Point mutants of a minibinder against RelE

The target was the mRNA-degrading endonuclease RelE of the RelBE toxin-antitoxin system from Rhizobiaceae.

Target sequence: MLVCFIALGYTFRMKTVVISKQADKTLQAMQPKRRTAIIEKVKAYARGERVDIKKLKGEDLYRIRVGQDRVIVDDQGQIVLVVGAGPRGSVYRD

Starting minibinder sequence: SLQDNDPILVPFTDPNGNVRTVEIRKGEHKRLGALYDQIVAARGEREAEVSYLFDENDRPIVTITYASGRSETFFLEDLLRLVNQ

Predicted structure:
Amino acid sequence: MLVCFIALGYTFRMKTVVISKQADKTLQAMQPKRRTAIIEKVKAYARGERVDIKKLKGEDLYRIRVGQDRVIVDDQGQIVLVVGAGPRGSVYRD
Amino acid sequence: SLQDNDPILVPFTDPNGNVRTVEIRKGEHKRLGALYDQIVAARGEREAEVSYLFDENDRPIVTITYASGRSETFFLEDLLRLVNQ
């Protein structure tokens, strides 16, 4: 949940989660319980909750651990774009 | 990089808690965000959470929940019609 930034006099809205077409294809192939857990963890990150996250070297992307799965996100401020997902060792983008 | 006319998939949650995706163009999603900000301001609210859901008739809906505890629900198709005018 984003805190209202009163100094500016404007309302902050929470970041929203969106998914690239390629990442969605991978998520659709997963068991529903795993897909839901991944998306809920990305939403938690978007709300500002602590998650197991690591910045990818040389890129403006982050990897979040979700049990045995990993999800790659591009945090663009107002949106968090899921660009990849999958089990450890097999997470690919594009 | 994604262009305004490129599709993105937005996760929606059905009444059973299952996540499904709805295709929205990037530009439409951006304009929806601006529309939400306008609605929140028009209601005199300062912060809100936007939830993407399916109703019991399998229709995509958007629920805005305000810090006051109030909420409003809109059909996604109506919001898209507004931002595509």

All structures and outcomes described here came from computational prediction, and none was measured.

1. The mutation R46→L, in a binder loop, was predicted to be harmless but brought no gain, so the starting design remained the parent sequence. Arginine had only grazed target I6, T11 and F12, whereas leucine formed a backbone-to-backbone hydrogen bond with F12. Such a bond requires no particular side chain, and its appearance here gave no evident advantage.

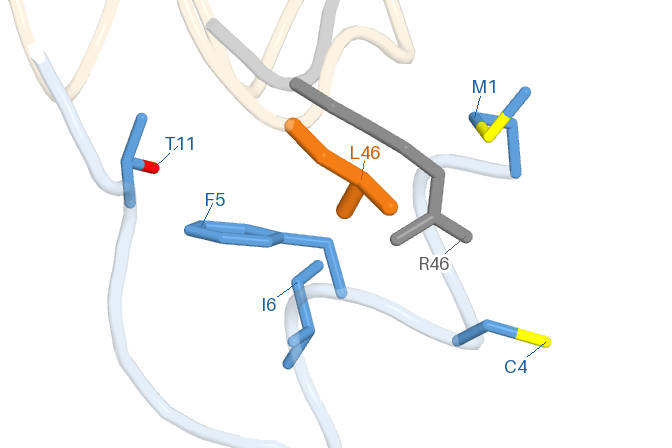
Binder R46→L near target I6 and T11, with the old side chain in gray, the new one in orange and target residues in blue. Here and below, any dashes link polar atoms that lie close in one sampled model; the text counts only contacts that most of the models share.

2. D37→E, in the binder's first helix, was predicted to impair binding and was not kept. Aspartate had formed a salt bridge with target R13, but glutamate held no steady contact with the target. Because the charge was unchanged, the extra methylene probably put the carboxylate in a poorer position to pair with the arginine.

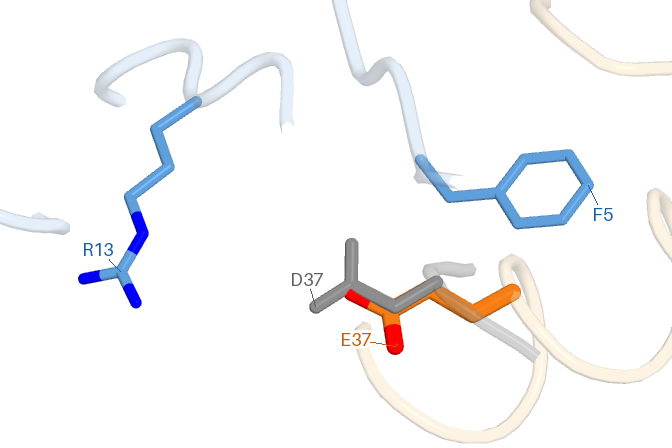
Binder D37→E, shown with target F5 and R13.

3. With H29→L, also in the first helix, predicted affinity stayed about level, and the parent sequence was retained. Histidine had rested against target V18, while leucine lay against T16, two residues away on the same strand. One packing contact apparently substituted for another, suggesting that the imidazole ring was not essential.

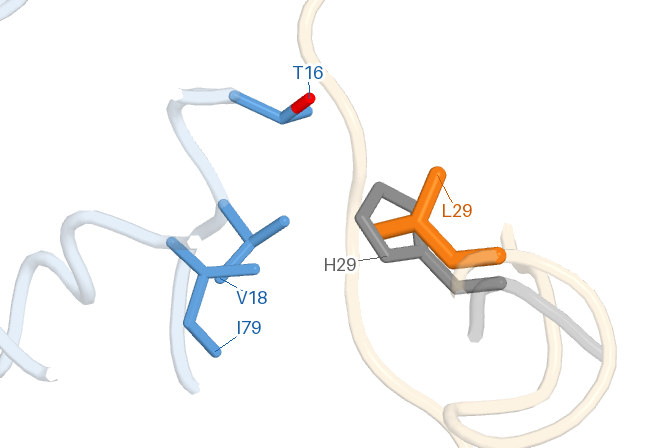
Binder H29→L beside target T16, V18 and I79.

4. The first-helix mutation Y36→I was predicted to be very harmful and was discarded. Tyrosine had packed against target R13, and the mutant could not be placed on the target with confidence. An aromatic ring offers a broad face for an arginine to lie along, which the shorter, β-branched isoleucine probably could not supply.

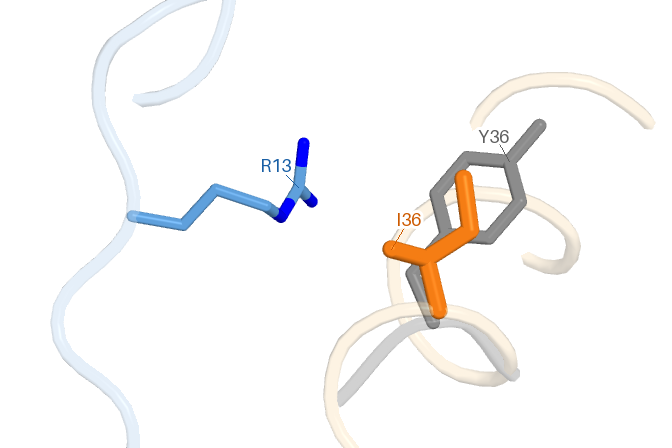
Binder Y36→I next to target R13.

5. For V19→T, in the binder's second strand, predicted affinity decreased, and valine was kept. It had packed against T36 and I39 on a target helix and made a backbone hydrogen bond with target R35. Threonine only brushed R35 and T36. The two side chains have nearly the same shape, so exchanging a methyl for a hydroxyl likely cost the nonpolar contact that suited I39.

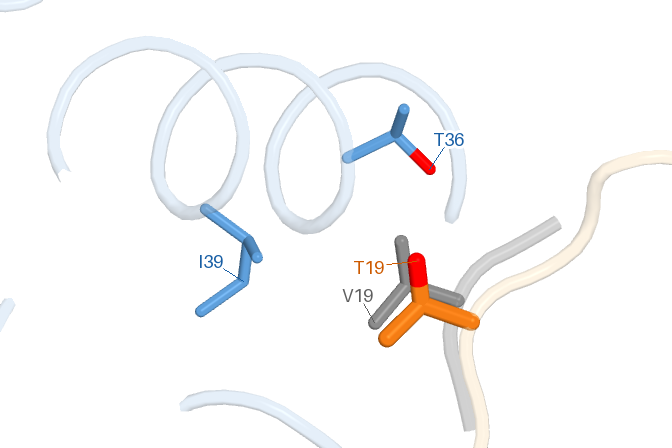
Binder V19→T, shown with target T36 and I39.

6. H29→Y, in the first helix, was predicted to impair binding severely, leaving the parent sequence unchanged. Whereas histidine had contacted target V18, the tyrosine mutant gave no reliable bound arrangement. Since leucine had been tolerated, the longer aromatic side chain may have exceeded the room available against the target strand.

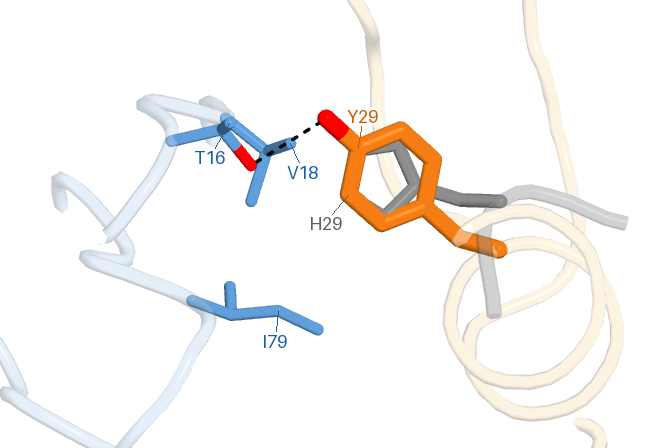
Binder H29→Y near target T16, V18 and I79.

7. A48→Y, in the binder's third strand, was predicted to be harmful and was not adopted. Alanine had scarcely reached target F12 and R13. Tyrosine packed against both, hydrogen-bonded to R13 and made a main-chain hydrogen bond with the F12 backbone. These added contacts did not explain the decline, a reminder that a fuller-looking interface need not be a better one.

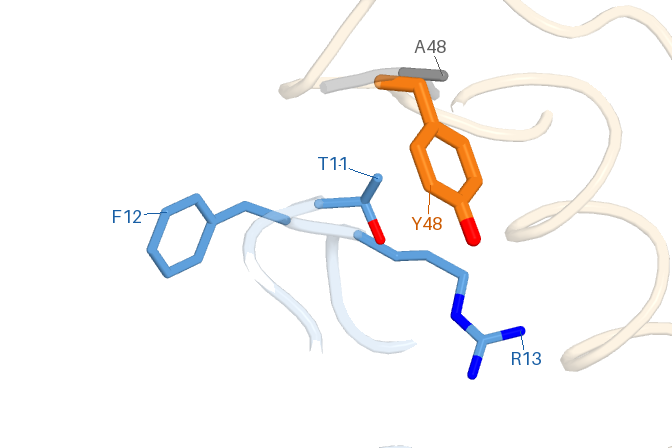
Binder A48→Y alongside target T11, F12 and R13.

8. When P11→S was made in the binder's first strand, predicted affinity decreased sharply, and the mutant was dropped. Proline had nestled against target V17, I19 and I39, a hydrophobic patch where a strand meets a helix. With serine, the modelled binding mode became uncertain. A small polar residue would cover this patch poorly, and losing proline's backbone restraint may also have mattered.

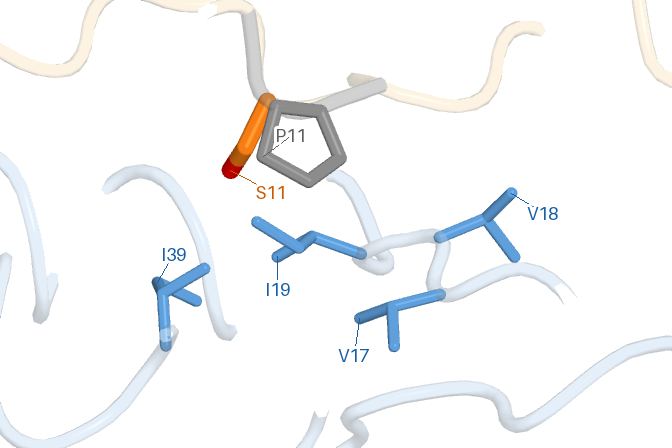
Binder P11→S, with the mutant laid onto the parent's pose, near target V17, V18, I19 and I39.

9. The mutation H29→R, in the first helix, was predicted to be strongly harmful and was rejected. Histidine had packed against target V18, but no trustworthy complex emerged with arginine. Taken with the leucine and tyrosine mutants, this suggested a limit on side-chain size, perhaps compounded here by a charge placed beside a nonpolar surface.

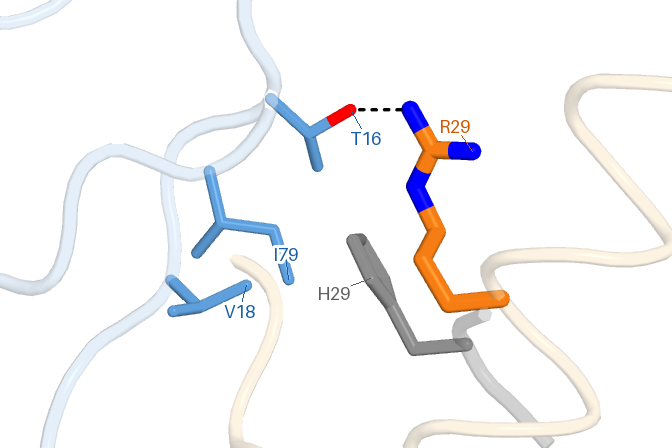
Binder H29→R, shown with target T16, V18 and I79.

10. P11→Y, in the first strand, was predicted to impair binding greatly, so proline stayed. Its packing against target V17, I19 and I39 gave way to a complex too uncertain to interpret. As both a small polar residue and a large aromatic one had fared badly, the site seemed to depend on proline's compact nonpolar ring, its backbone geometry or both.

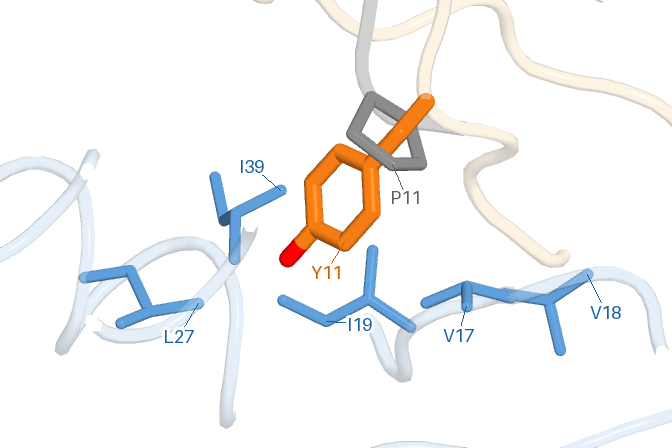
Binder P11→Y among target V17, V18, I19, L27 and I39.

11. V40→A, in the first helix, was predicted to be essentially neutral and was not carried forward. Valine had leaned on target T11, while the shorter alanine kept no lasting contact with the target. That packing therefore appeared to contribute little, unlike the contacts of binder Y36 and D37 about one helical turn earlier.

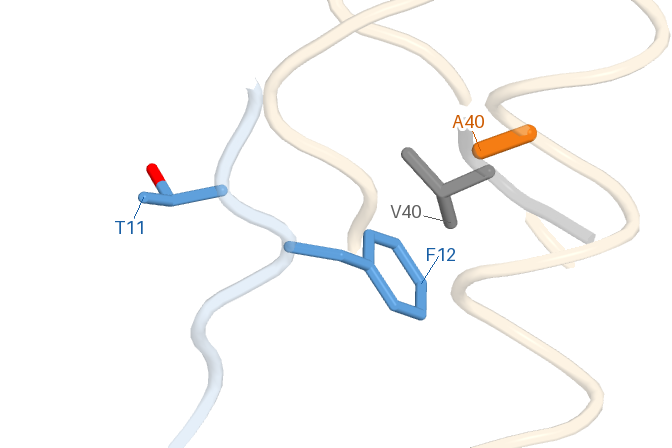
Binder V40→A near target T11 and F12.

12. G33→Q, in the first helix, was predicted to improve binding, and this mutant became the parent sequence. Glycine had made only glancing contact with target R13. Glutamine packed against it and formed hydrogen bonds with it, including one involving the backbone. It thus joined binder Y36 and D37 around the same arginine, which plausibly explained the gain. Replacing a flexible glycine may also have steadied the helix.

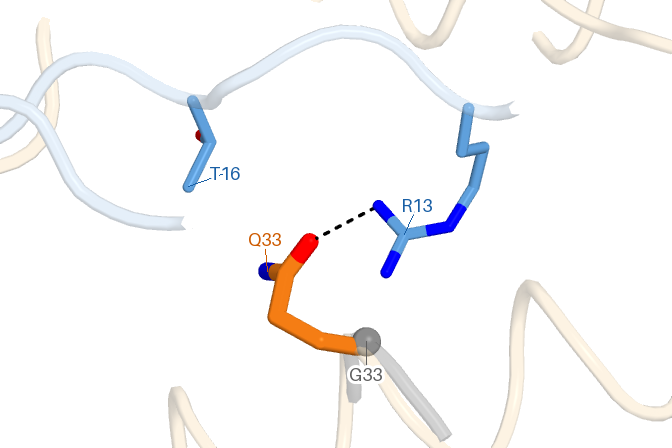
Binder G33→Q beside target R13 and T16.

13. With Q33→N at the same helical position, predicted affinity decreased steeply, and glutamine was retained. Asparagine showed the same kinds of hydrogen bonding and packing with target R13, so the contacts did not account for the loss. Its shorter reach and lower helix propensity were possible causes.

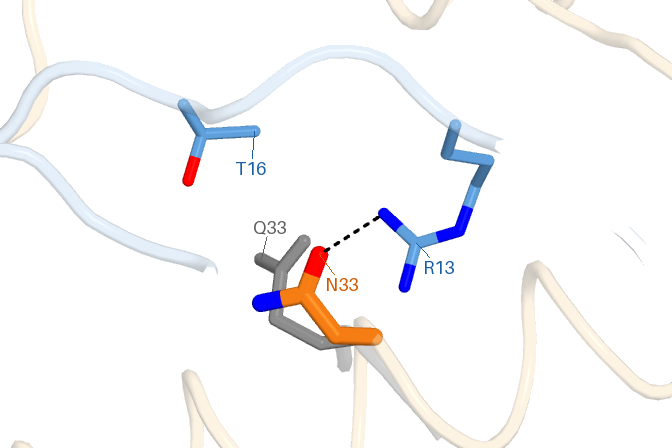
Binder Q33→N beside target R13 and T16.

14. The third-strand mutation E49→Y was predicted to be harmful and was set aside. Glutamate had lain just within reach of target R47, whereas tyrosine packed against target M14. Elsewhere, binder R46 gained contact with target I6, but binder Q33 lost its packing against target R13. The new contacts may have come at the expense of a more valuable one.

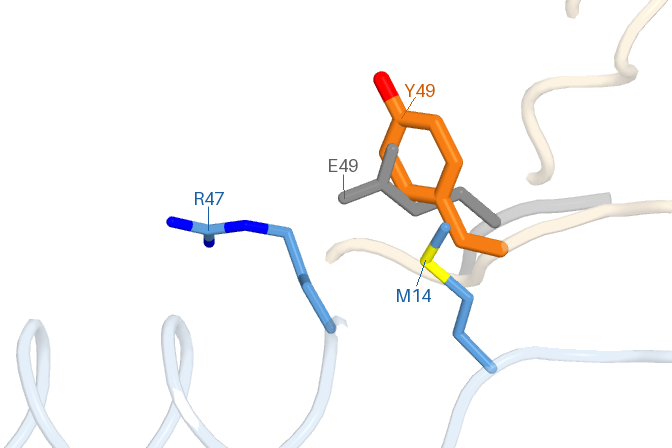
Binder E49→Y, shown with target M14 and R47.

15. D37→E was tested again, now with Q33 in the same helix, and was once more predicted to impair binding. Aspartate had both packed against target R13 and formed a salt bridge with it, but glutamate preserved only the packing. Binder Q33 also lost its hydrogen bonds and packing with R13, suggesting that the longer acid disturbed the whole arrangement around the arginine. The parent sequence kept D37.

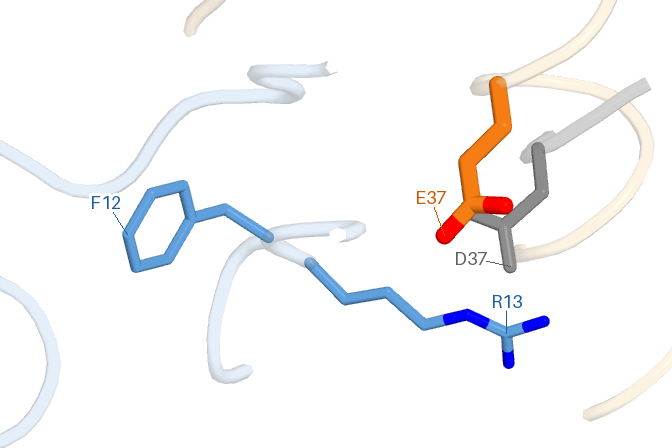
Binder D37→E near target F12 and R13.

16. N18→M, in the second strand, was predicted to be helpful and joined Q33 in the parent sequence. Asparagine had only skimmed target P32 and T36, while methionine settled against P32 and K33 on that target helix. Its flexible, nonpolar side chain probably suited the proline ring and the aliphatic stem of the lysine better than a short amide had.

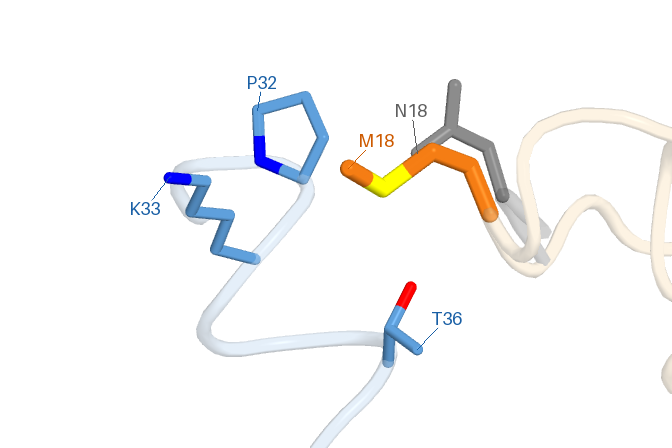
Binder N18→M alongside target P32, K33 and T36.

17. The first-helix mutation A41→Y left predicted affinity about the same and was not taken up. Alanine had made no consistent contact with the target, whereas tyrosine reached target I6. There was evidently room for a large ring, but touching this N-terminal stretch of the target seemed to offer little.

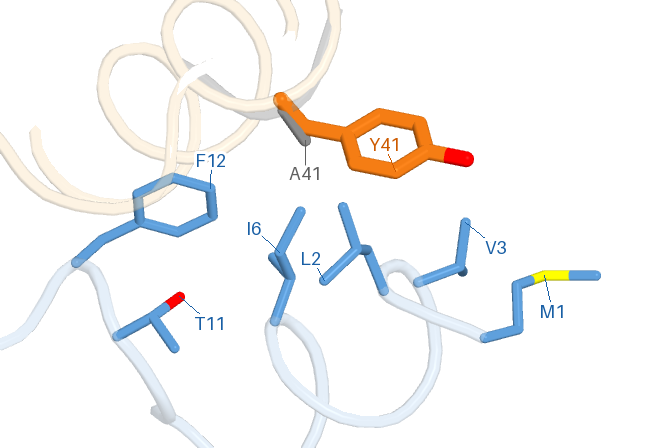
Binder A41→Y near target V3, I6, T11 and F12.

18. With L9→F, in the first strand, predicted affinity increased, and the mutation was added to the parent sequence. Phenylalanine preserved leucine's backbone-to-backbone hydrogen bond with target I19 and its packing against I19, K21 and D24, and also reached S20. Binder P7 gained contact with target K21, while binder T21 stopped packing against target D24 but remained hydrogen-bonded to it. The broader ring probably covered this strand-to-helix junction more fully without upsetting the backbone pairing.

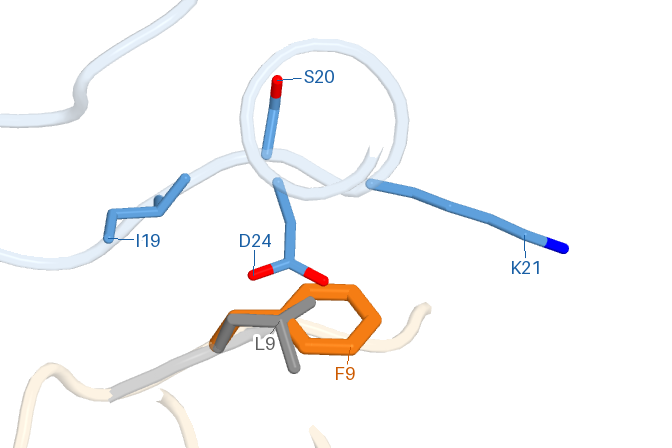
Binder L9→F, shown with target I19, S20, K21 and D24.

The best design of the series combined L9→F, N18→M and G33→Q. It was predicted to bind far better than the starting design, and its interface was modelled with confidence.

Final minibinder sequence: SLQDNDPIFVPFTDPNGMVRTVEIRKGEHKRLQALYDQIVAARGEREAEVSYLFDENDRPIVTITYASGRSETFFLEDLLRLVNQ

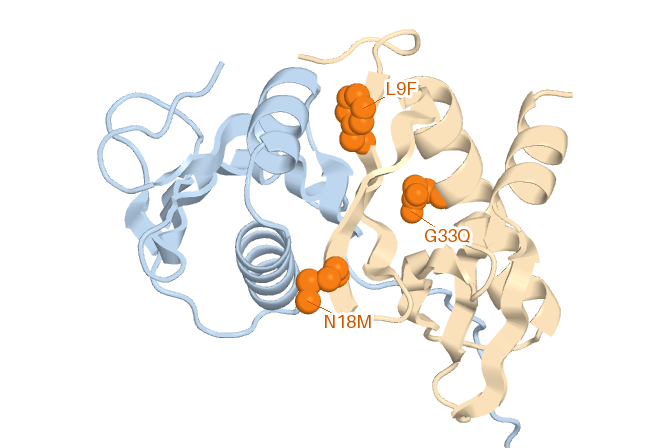
The whole final complex, with the target in pale blue, the binder in pale orange and side chains that differ from the start as orange spheres.

Overall, the predictions favored a binder that surrounded target R13 from one helix, using glutamine at position 33 for hydrogen bonding, tyrosine at 36 for packing and aspartate at 37 for a salt bridge. On the binder's strands they favored nonpolar side chains matched to each patch: phenylalanine at 9 over target I19, S20, K21 and D24, with its backbone paired to I19; proline at 11 against target V17, I19 and I39; methionine at 18 against target P32 and K33; and valine at 19 against target T36 and I39. Binder position 29 suited a medium-sized residue, either histidine or leucine, while positions 40, 41 and 46 were indifferent to the one replacement tried at each.

The predictions disfavored tyrosine or arginine at binder position 29, serine or tyrosine at 11, isoleucine at 36, and tyrosine at 48 or 49 despite its added contacts. They also argued against the seemingly conservative D37→E, Q33→N and V19→T, which suggested that the main contact sites required a close match in both side-chain length and polarity.